Designing an antibody Fv against a CEACAM21-like protein

The starting design was an antibody Fv directed at carcinoembryonic antigen-related cell adhesion molecule 21-like from Phyllostomus, possibly a single domain of it. All structures and binding outcomes here were computed predictions, not measurements.

Target: MEDAGTYTVVAHFPNSEREIGFGQLDVYEHLRVPVLIASSYGVIENEEDVVLTCYTNGLSVQWLFNGMNLQFTNRMKLSWNSRRLTIDPVKREDAGVYKCKISNPMMWVESRPLELHVLY

Starting design: VH: QVQLVQSGSELKKPGASVRISCKASGYTSTHYVMNWVRQAPGQGLEWMGWIISVLDQPTYAQAFTGRFVFSLDTSVNTAYLQINSLEAGDTAVYYCARSDFPSPYPKEYWGQGTLVTVSS VL: QSALTQPPSASGSPGQSVTISCTGTSSNIGYNDDVSWYQQHPGSAPKLIIYEDKPAHSGVPDRFSGSKSGNTASLTVSGLQAEDEADYYCSSETSDGKYVFGGGTKLTVL

Co-folded model of the target and the binder:
């Protein structure tokens, strides 16, 4: 554990069907809201790429598009342990609302929405 | 281009504290990661940790918890490394290294290094 | 003890190729994180030369290349030149969200 940061301690009992009397104590850092930033908020179809960066110390980054899990295409690449999404080139169907979501076994948080506009 | 200029070398006695500054000049982004890297004389590079600007949240390598404190003063585009209760083993060159991630290419900038010498 | 193992030294003659290995575990290099390589000349700060197995920026000669297989990454310097004499470090993000350097390799150009 670091000396800094916010921690949440959660006790849970794996295999609740067993009456053995011991539980597992897990310590999870309290998740902070990630910050989602784009290299550009309006891009030209077929001519430009875009980079979305999810700034977080969280480890389990998921990408949302229009409220649903992002469906990855062959134009998309993840890097920086899934914190960075590159779309190259951008297509009109990529326009919409993006979020990044981080989670641990006990909680999850989402970034504020980011709207990407595509000009065609 | 961004330039990182670090404060000058320091000669300290055991038990003292030192604060190293790392000032960014030129075009600067508000969304970056500042790393701190130690190199003891004749030795290799050792990652000390990082601080994510928009979260103002440090992550420390295990060996650097306790006596080492990262901070940011965004009003003057400066990052700080504080080392408390200096020991002879803290003698090293300390580098700041900044990564800007909204670009598809890695943009990484290094300070010139600050020599801290701890001797009685 | 470095988390990433590099040979302490390597050497080659001008014009030859040299490969520097970097061996880690499934928790760092094998975690599918890209490996970075740094070059450091004496008295200077390190410079990032390889990111995602390619030259990190246009100032890095194409004769520098990276590769990765399983838990081992490699830096290859082809067409070796005198100015390539330097220390080289691999690096990787770890599965716990931290970062590690290799122990470094001193490359000598004979």
């Amino acid at each position: 554990m670091e000396d800094a940061g916010t921690y949440t301690v959660v006790a849970h009992f794996p295999n609740s069907e067993r009456e053995i009397g011991f539980g597992q104590l897990d310590v999870y850092e309290h998740l902070r809201v990630p910050v989602l930033i784009a290299s550009s908020y309006g891009v030209i179809e077929n001519e430009e790429d875009v980079v979305l960066t999810c700034y977080t110390n969280g480890l389990s980054v998921q990408w949302l598009f229009n409220g649903m899990n992002l469906q990855f295409t062959n134009r998309m690449k993840l890097s920086w342990n899934s914190r960075r999404l590159t779309i190259d080139p951008v297509k009109r169907e990529d326009a919409g609302v993006y979020k990044c979501k981080i989670s641990n076994p006990m909680m999850w948080v989402e970034s504020r929405p980011l709207e990407l506009h595509v000009l065609y | 281009q961004v330039q990182l200029v670090q404060s000058g070398s320091e000669l300290k006695k055991p038990g003292a504290s030192v604060r190293i500054s790392c000032k960014a000049s030129g075009y600067t982004s508000t969304h970056y990661v500042m790393n701190w890297v130690r190199q003891a004389p004749g030795q290799g590079l050792e990652w000390m940790g990082w601080i994510i600007s928009v979260l103002d949240q440090p992550t420390y390598a295990q060996a650097f918890t306790g006596r080492f404190v990262f901070s940011l003063d965004t009003s003057v585009n400066t990052a700080y490394l504080q080392i408390n209760s200096l020991e002879a083993g803290d003698t090293a060159v300390y580098y700041c290294a900044r990564s800007d991630f909204p670009s598809p290419y890695p943009k990484e900038y290094w300070g010139q290094g600050t020599l801290v010498t701890v001797s009685s | 003890q470095s988390a990433l193992t590099q040979p302490p030294s390597a050497s080659g003659s001008p014009g030859q190729s040299v490969t520097i290995s970097c061996t880690g575990t499934s928790s760092n290099i094998g975690y599918n994180d890209d490996v970075s390589w740094y070059q450091q000349h004496p008295g200077s700060a390190p410079k990032l030369i390889i990111y995602e197995d390619k030259p990190a920026h246009s100032g890095v000669p194409d004769r520098f290349s990276g590769s990765k297989s399983g838990n081992t990454a490699s830096l290859t310097v082809s067409g070796l030149q005198a100015e390539d004499e330097a220390d080289y470090y691999c690096s990787s993000e770890t599965s716990d969200g931290k970062y590690v350097f290799g122990g470094g390799t001193k490359l000598t150009v004979l």

Numbering is sequential along each chain, and binder residues are marked heavy or light. Heavy H31, I52 and V54 gathered around target Y55, with heavy L55 against target T56. Heavy V33, W50 and F101 met target W80, and heavy F101 also reached target R84. Light E52 and E93 formed salt bridges with target K77 and R83, respectively. Each step edited the best design so far.

1. For the variant with I to E at heavy position 52, predicted binding was far weaker than the starting design's. This CDR-H2 isoleucine had rested against target Y55, and with glutamate the binder could not be placed reliably. Burying a charge beside an aromatic ring probably cost too much.

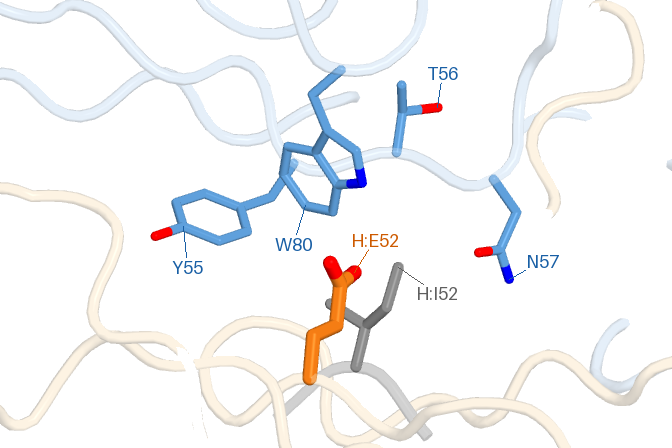
I to E at heavy position 52 near target Y55 and W80, with the old side chain gray, the new one orange and target residues blue. Here and below, any dashes link polar atoms that lie close in one sampled model; only those that persist from model to model count as bonds in the text.

2. With Y to E at heavy position 32 and F to E at heavy position 101, the binder was expected to bind far less tightly. The tyrosine had only grazed target Y55, whereas the CDR-H3 phenylalanine had packed against target W80 and R84. No dependable pose emerged. Losing that packing was a plausible cause, though the edits were not separated.

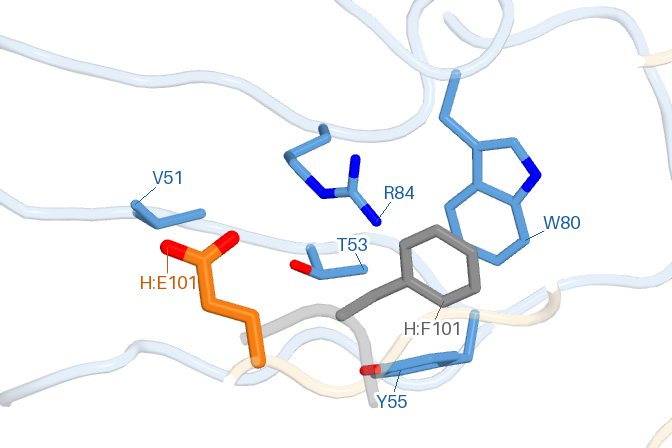
F to E at heavy position 101, with target T53, W80 and R84.

3. Owing to F to I at heavy position 101 and Y to G at light position 31, the modeled complex weakened greatly. One lost ring had lain against target W80 and R84, the other, in CDR-L1, against target N81. The smaller replacements offered less surface, and the binder found no convincing placement. Either loss could have been responsible.

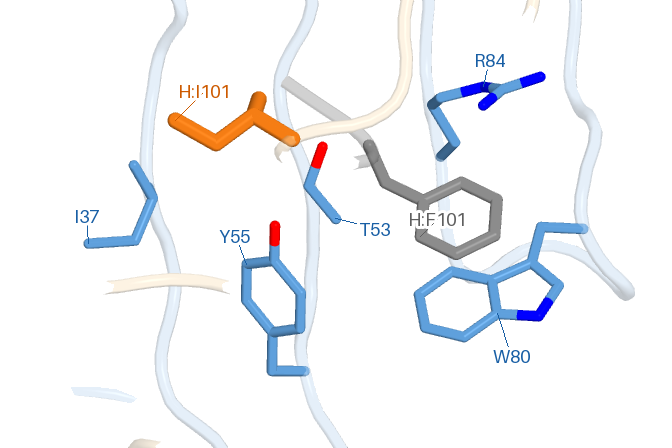
F to I at heavy position 101, laid onto the earlier design's pose, near target W80 and R84.

4. Grafting I to N at heavy position 52 onto the best design so far loosened its predicted grip. Asparagine still lay against target Y55, and heavy P104 gained contact with target D49. A neutral amide did less harm than glutamate had, but both results suggested a preference for a hydrophobic side chain beside that ring.

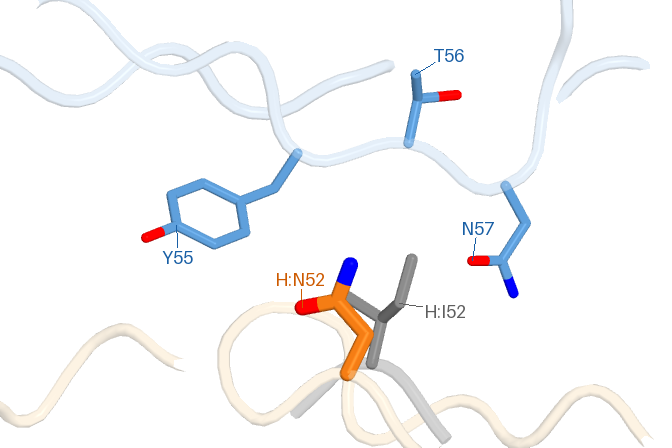
I to N at heavy position 52, with target Y55, T56 and N57.

5. Per the model, T to P at heavy position 59 probably left recognition of the target intact. Both residues merely brushed target N57 from CDR-H2. Light Y99 gained a hydrogen bond to target W80, while heavy P104 lost its contact with target V51. With no clear benefit, the edit was not kept.

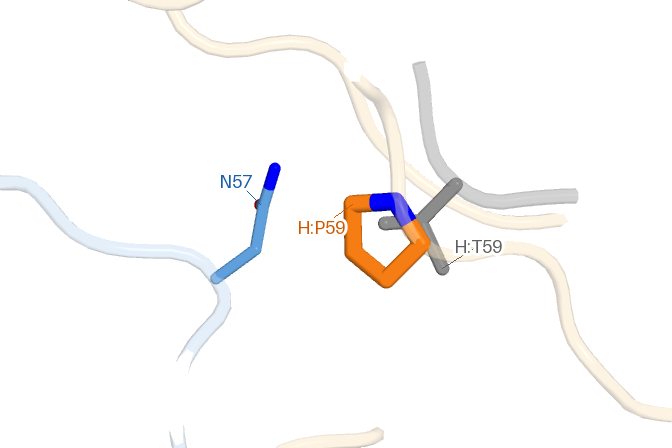
T to P at heavy position 59, beside target N57.

6. For the variant with F to H at heavy position 101, expected binding was far weaker than that of the best design so far. Histidine only skimmed target R84, giving up the packing against target W80 and a backbone hydrogen bond to target T53. The pose shifted, and heavy V33 left target W80 as neighboring CDR-H3 residues found new partners. A smaller, more polar ring apparently could not stand in for phenylalanine.

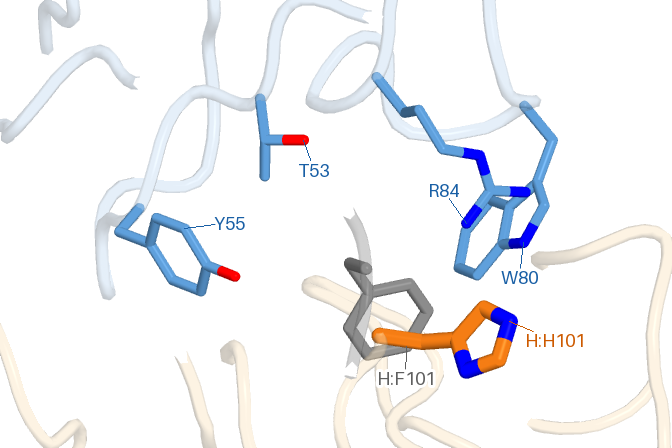
F to H at heavy position 101, with target T53, Y55, W80 and R84.

7. With D to N at light position 96, the binder was expected to bind more tightly, and this became the best design so far. The edit removed a negative charge from CDR-L3, but either residue scarcely reached target L59. Light Y99 gained a hydrogen bond to target W80, and heavy Q57 lost one to target E29. The same new bond had brought no net gain in step 5, so the contacts did not explain the improvement.

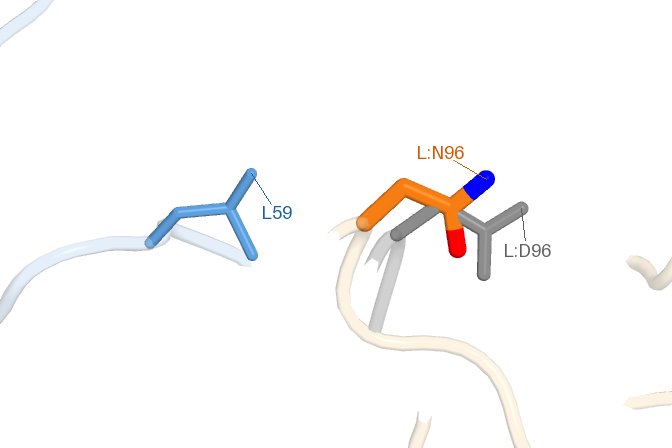
D to N at light position 96, beside target L59.

8. Owing to Q to E at heavy position 57 and F to L at heavy position 101, the predicted complex weakened. Glutamate turned a hydrogen bond with target R32 into a salt bridge. Leucine lay against target T53 and Y55 but lacked phenylalanine's packing with target W80 and R84, and light Y99 lost its bond to target W80. Those losses may have outweighed the new charge pair, though neither edit was tested alone.

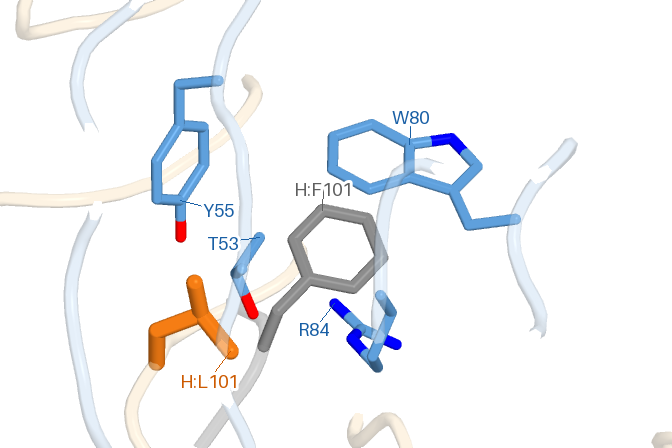
F to L at heavy position 101, with target T53, Y55, W80 and R84.

9. Grafting G to F at light position 97 onto the best design so far greatly loosened its modeled grip. This CDR-L3 glycine had hardly met target L59 and R83. Phenylalanine pressed against both, plus target N57, G58 and N81, while light Y99 lost its bond to target W80. Despite the added contact, the ring may have crowded the site, or the loop may have needed glycine's backbone freedom.

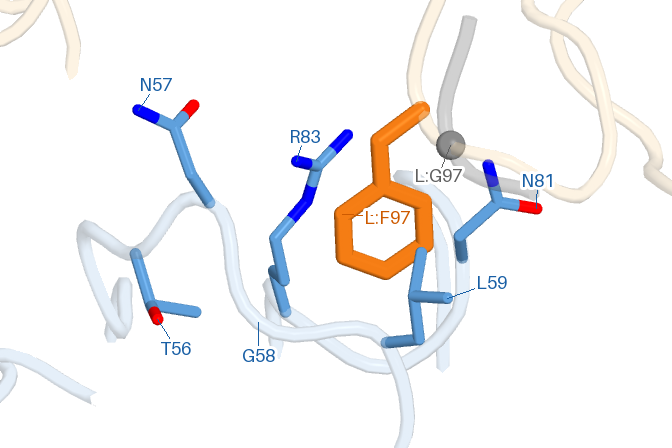
G to F at light position 97, with target N57, G58, L59, N81 and R83.

10. Per the model, P to L at heavy position 102 with S to T at heavy position 103 probably enhanced recognition, and both were carried forward. Proline had just brushed target S39, whereas leucine packed against target I37 and A38, a natural hydrophobic match. Serine had grazed target V51 and R84, whereas threonine made a backbone hydrogen bond to target R84. Heavy F101 gained one too, and heavy P106 settled against that arginine. CDR-H3 seemed better seated, but neither edit could be credited alone.

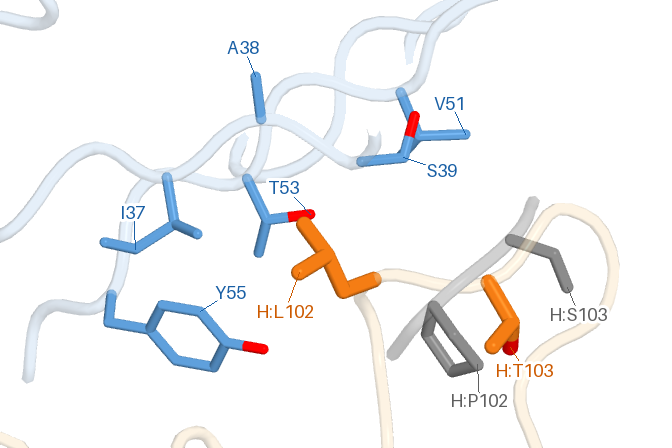
P to L at heavy position 102 and S to T at heavy position 103, with target I37, A38, S39 and V51.

11. For the variant with P to Y at heavy position 106, predicted binding was far weaker than that of the best design so far. Proline had lain against target R84, and tyrosine left no trustworthy pose. In this loop sequence, exchanging a compact, rigid residue for a large aromatic one may have disturbed the shape of CDR-H3.

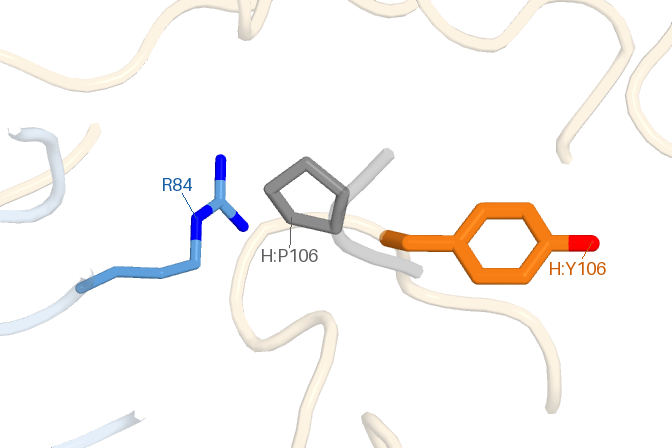
P to Y at heavy position 106, beside target R84.

12. With L to D at heavy position 55 and P to A at heavy position 106, the binder was expected to bind much less tightly. Leucine had covered target T56 and proline target R84, and the variant could not be positioned with confidence. A charge in place of hydrophobic packing, a slacker CDR-H3, or both could have caused this.

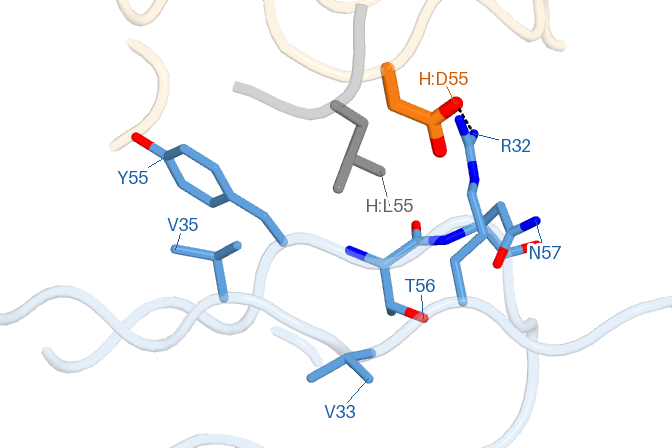
L to D at heavy position 55, with target V35, Y55 and T56.

13. Owing to P to V at heavy position 106, the computed complex weakened sharply. Unlike proline, valine held no lasting contact with the target. Heavy F101 lost its packing and hydrogen bond with target R84, and heavy Q57 its bond to target R32. Heavy L102 bonded to target R84 instead, and heavy P104 and Y105 met target W80. The loop seemed to have rearranged unfavorably.

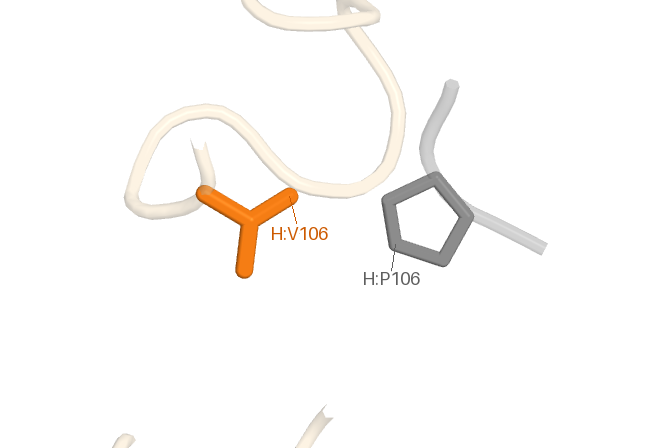
P to V at heavy position 106, with the old binder laid onto the new pose and no target residue near enough to draw.

14. Grafting Y to K at heavy position 105 and P to Y at heavy position 106 onto the best design so far left its predicted grip about unchanged, and the pair was not kept. Heavy Y105 had made no stable contact, while proline had packed against target R84. Both new residues only grazed that arginine. Light K54 no longer sat near the like-charged target K77, but light Y99 lost its bond to target W80. Compared with step 11, lysine apparently compensated for the tyrosine, though the contacts did not clearly show how.

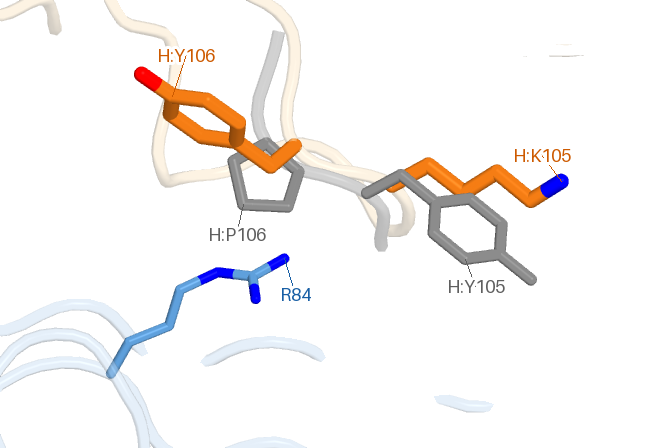
Y to K at heavy position 105 and P to Y at heavy position 106, beside target R84.

15. Per the model, L to N at heavy position 102 probably preserved recognition without improving it, so leucine stayed. Asparagine kept contact with target I37 but not A38. Heavy Q57 and light D34 gained hydrogen bonds to target N57 and W80, respectively, and light K54 again parted from target K77. These changes may have offset the lost packing, so a hydrophobic residue seemed optional here.

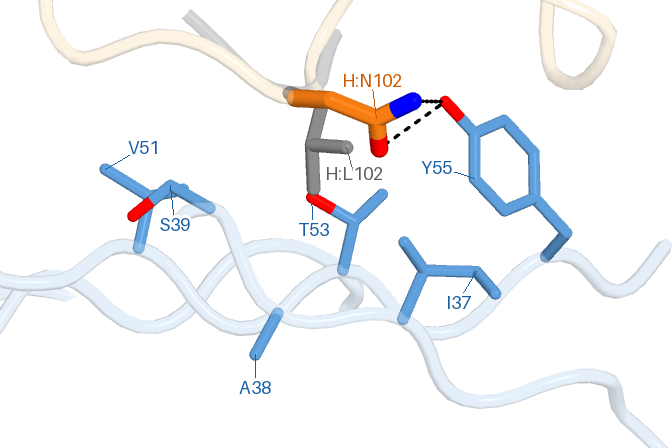
L to N at heavy position 102, with target I37, A38 and S39.

16. For the variant with L to Q at heavy position 55 and P to N at heavy position 58, expected binding was far weaker than that of the best design so far. Leucine had rested on target T56, while proline had scarcely reached target N57. No reliable pose remained. Lost hydrophobic packing or a more flexible CDR-H2 could each have contributed.

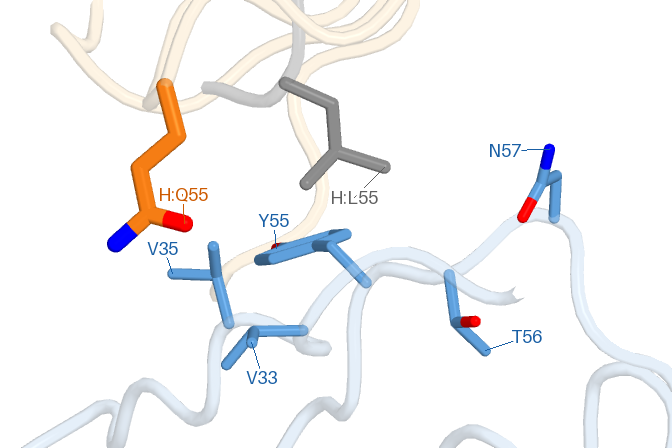
L to Q at heavy position 55, with target Y55, T56 and N57.

The overall best design came from step 10 and was predicted to bind far better than the start. It carried D to N at light position 96, P to L at heavy position 102 and S to T at heavy position 103.

Final design: VH: QVQLVQSGSELKKPGASVRISCKASGYTSTHYVMNWVRQAPGQGLEWMGWIISVLDQPTYAQAFTGRFVFSLDTSVNTAYLQINSLEAGDTAVYYCARSDFLTPYPKEYWGQGTLVTVSS VL: QSALTQPPSASGSPGQSVTISCTGTSSNIGYNDDVSWYQQHPGSAPKLIIYEDKPAHSGVPDRFSGSKSGNTASLTVSGLQAEDEADYYCSSETSNGKYVFGGGTKLTVL

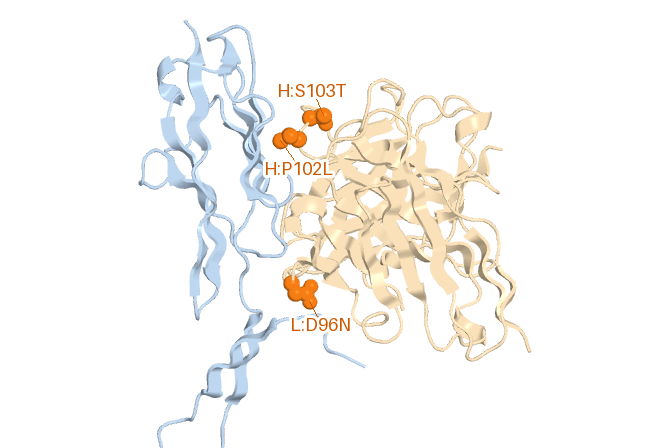
The final complex, with the target pale blue, the binder pale orange and side chains that differ from the start as orange spheres.

The confidently modeled final interface centered on target Y55, W80 and R84. Heavy H31, I52 and V54 covered the tyrosine, heavy V33, W50 and F101 met the tryptophan, and CDR-H3 held the arginine through packing and backbone hydrogen bonds. Light E93 still paired with target R83.

The predictions favored hydrophobic isoleucine at heavy 52, phenylalanine at heavy 101, neutral asparagine over aspartate at light 96, and threonine at heavy 103 alongside leucine or asparagine at heavy 102. Proline was the safest choice at heavy 106, matched only by tyrosine accompanied by lysine at heavy 105. Leucine at heavy 55 also looked worth keeping, though it was changed only in paired edits. The predictions argued against polar replacements at heavy 52 or 101, and against a bulky ring in place of light G97.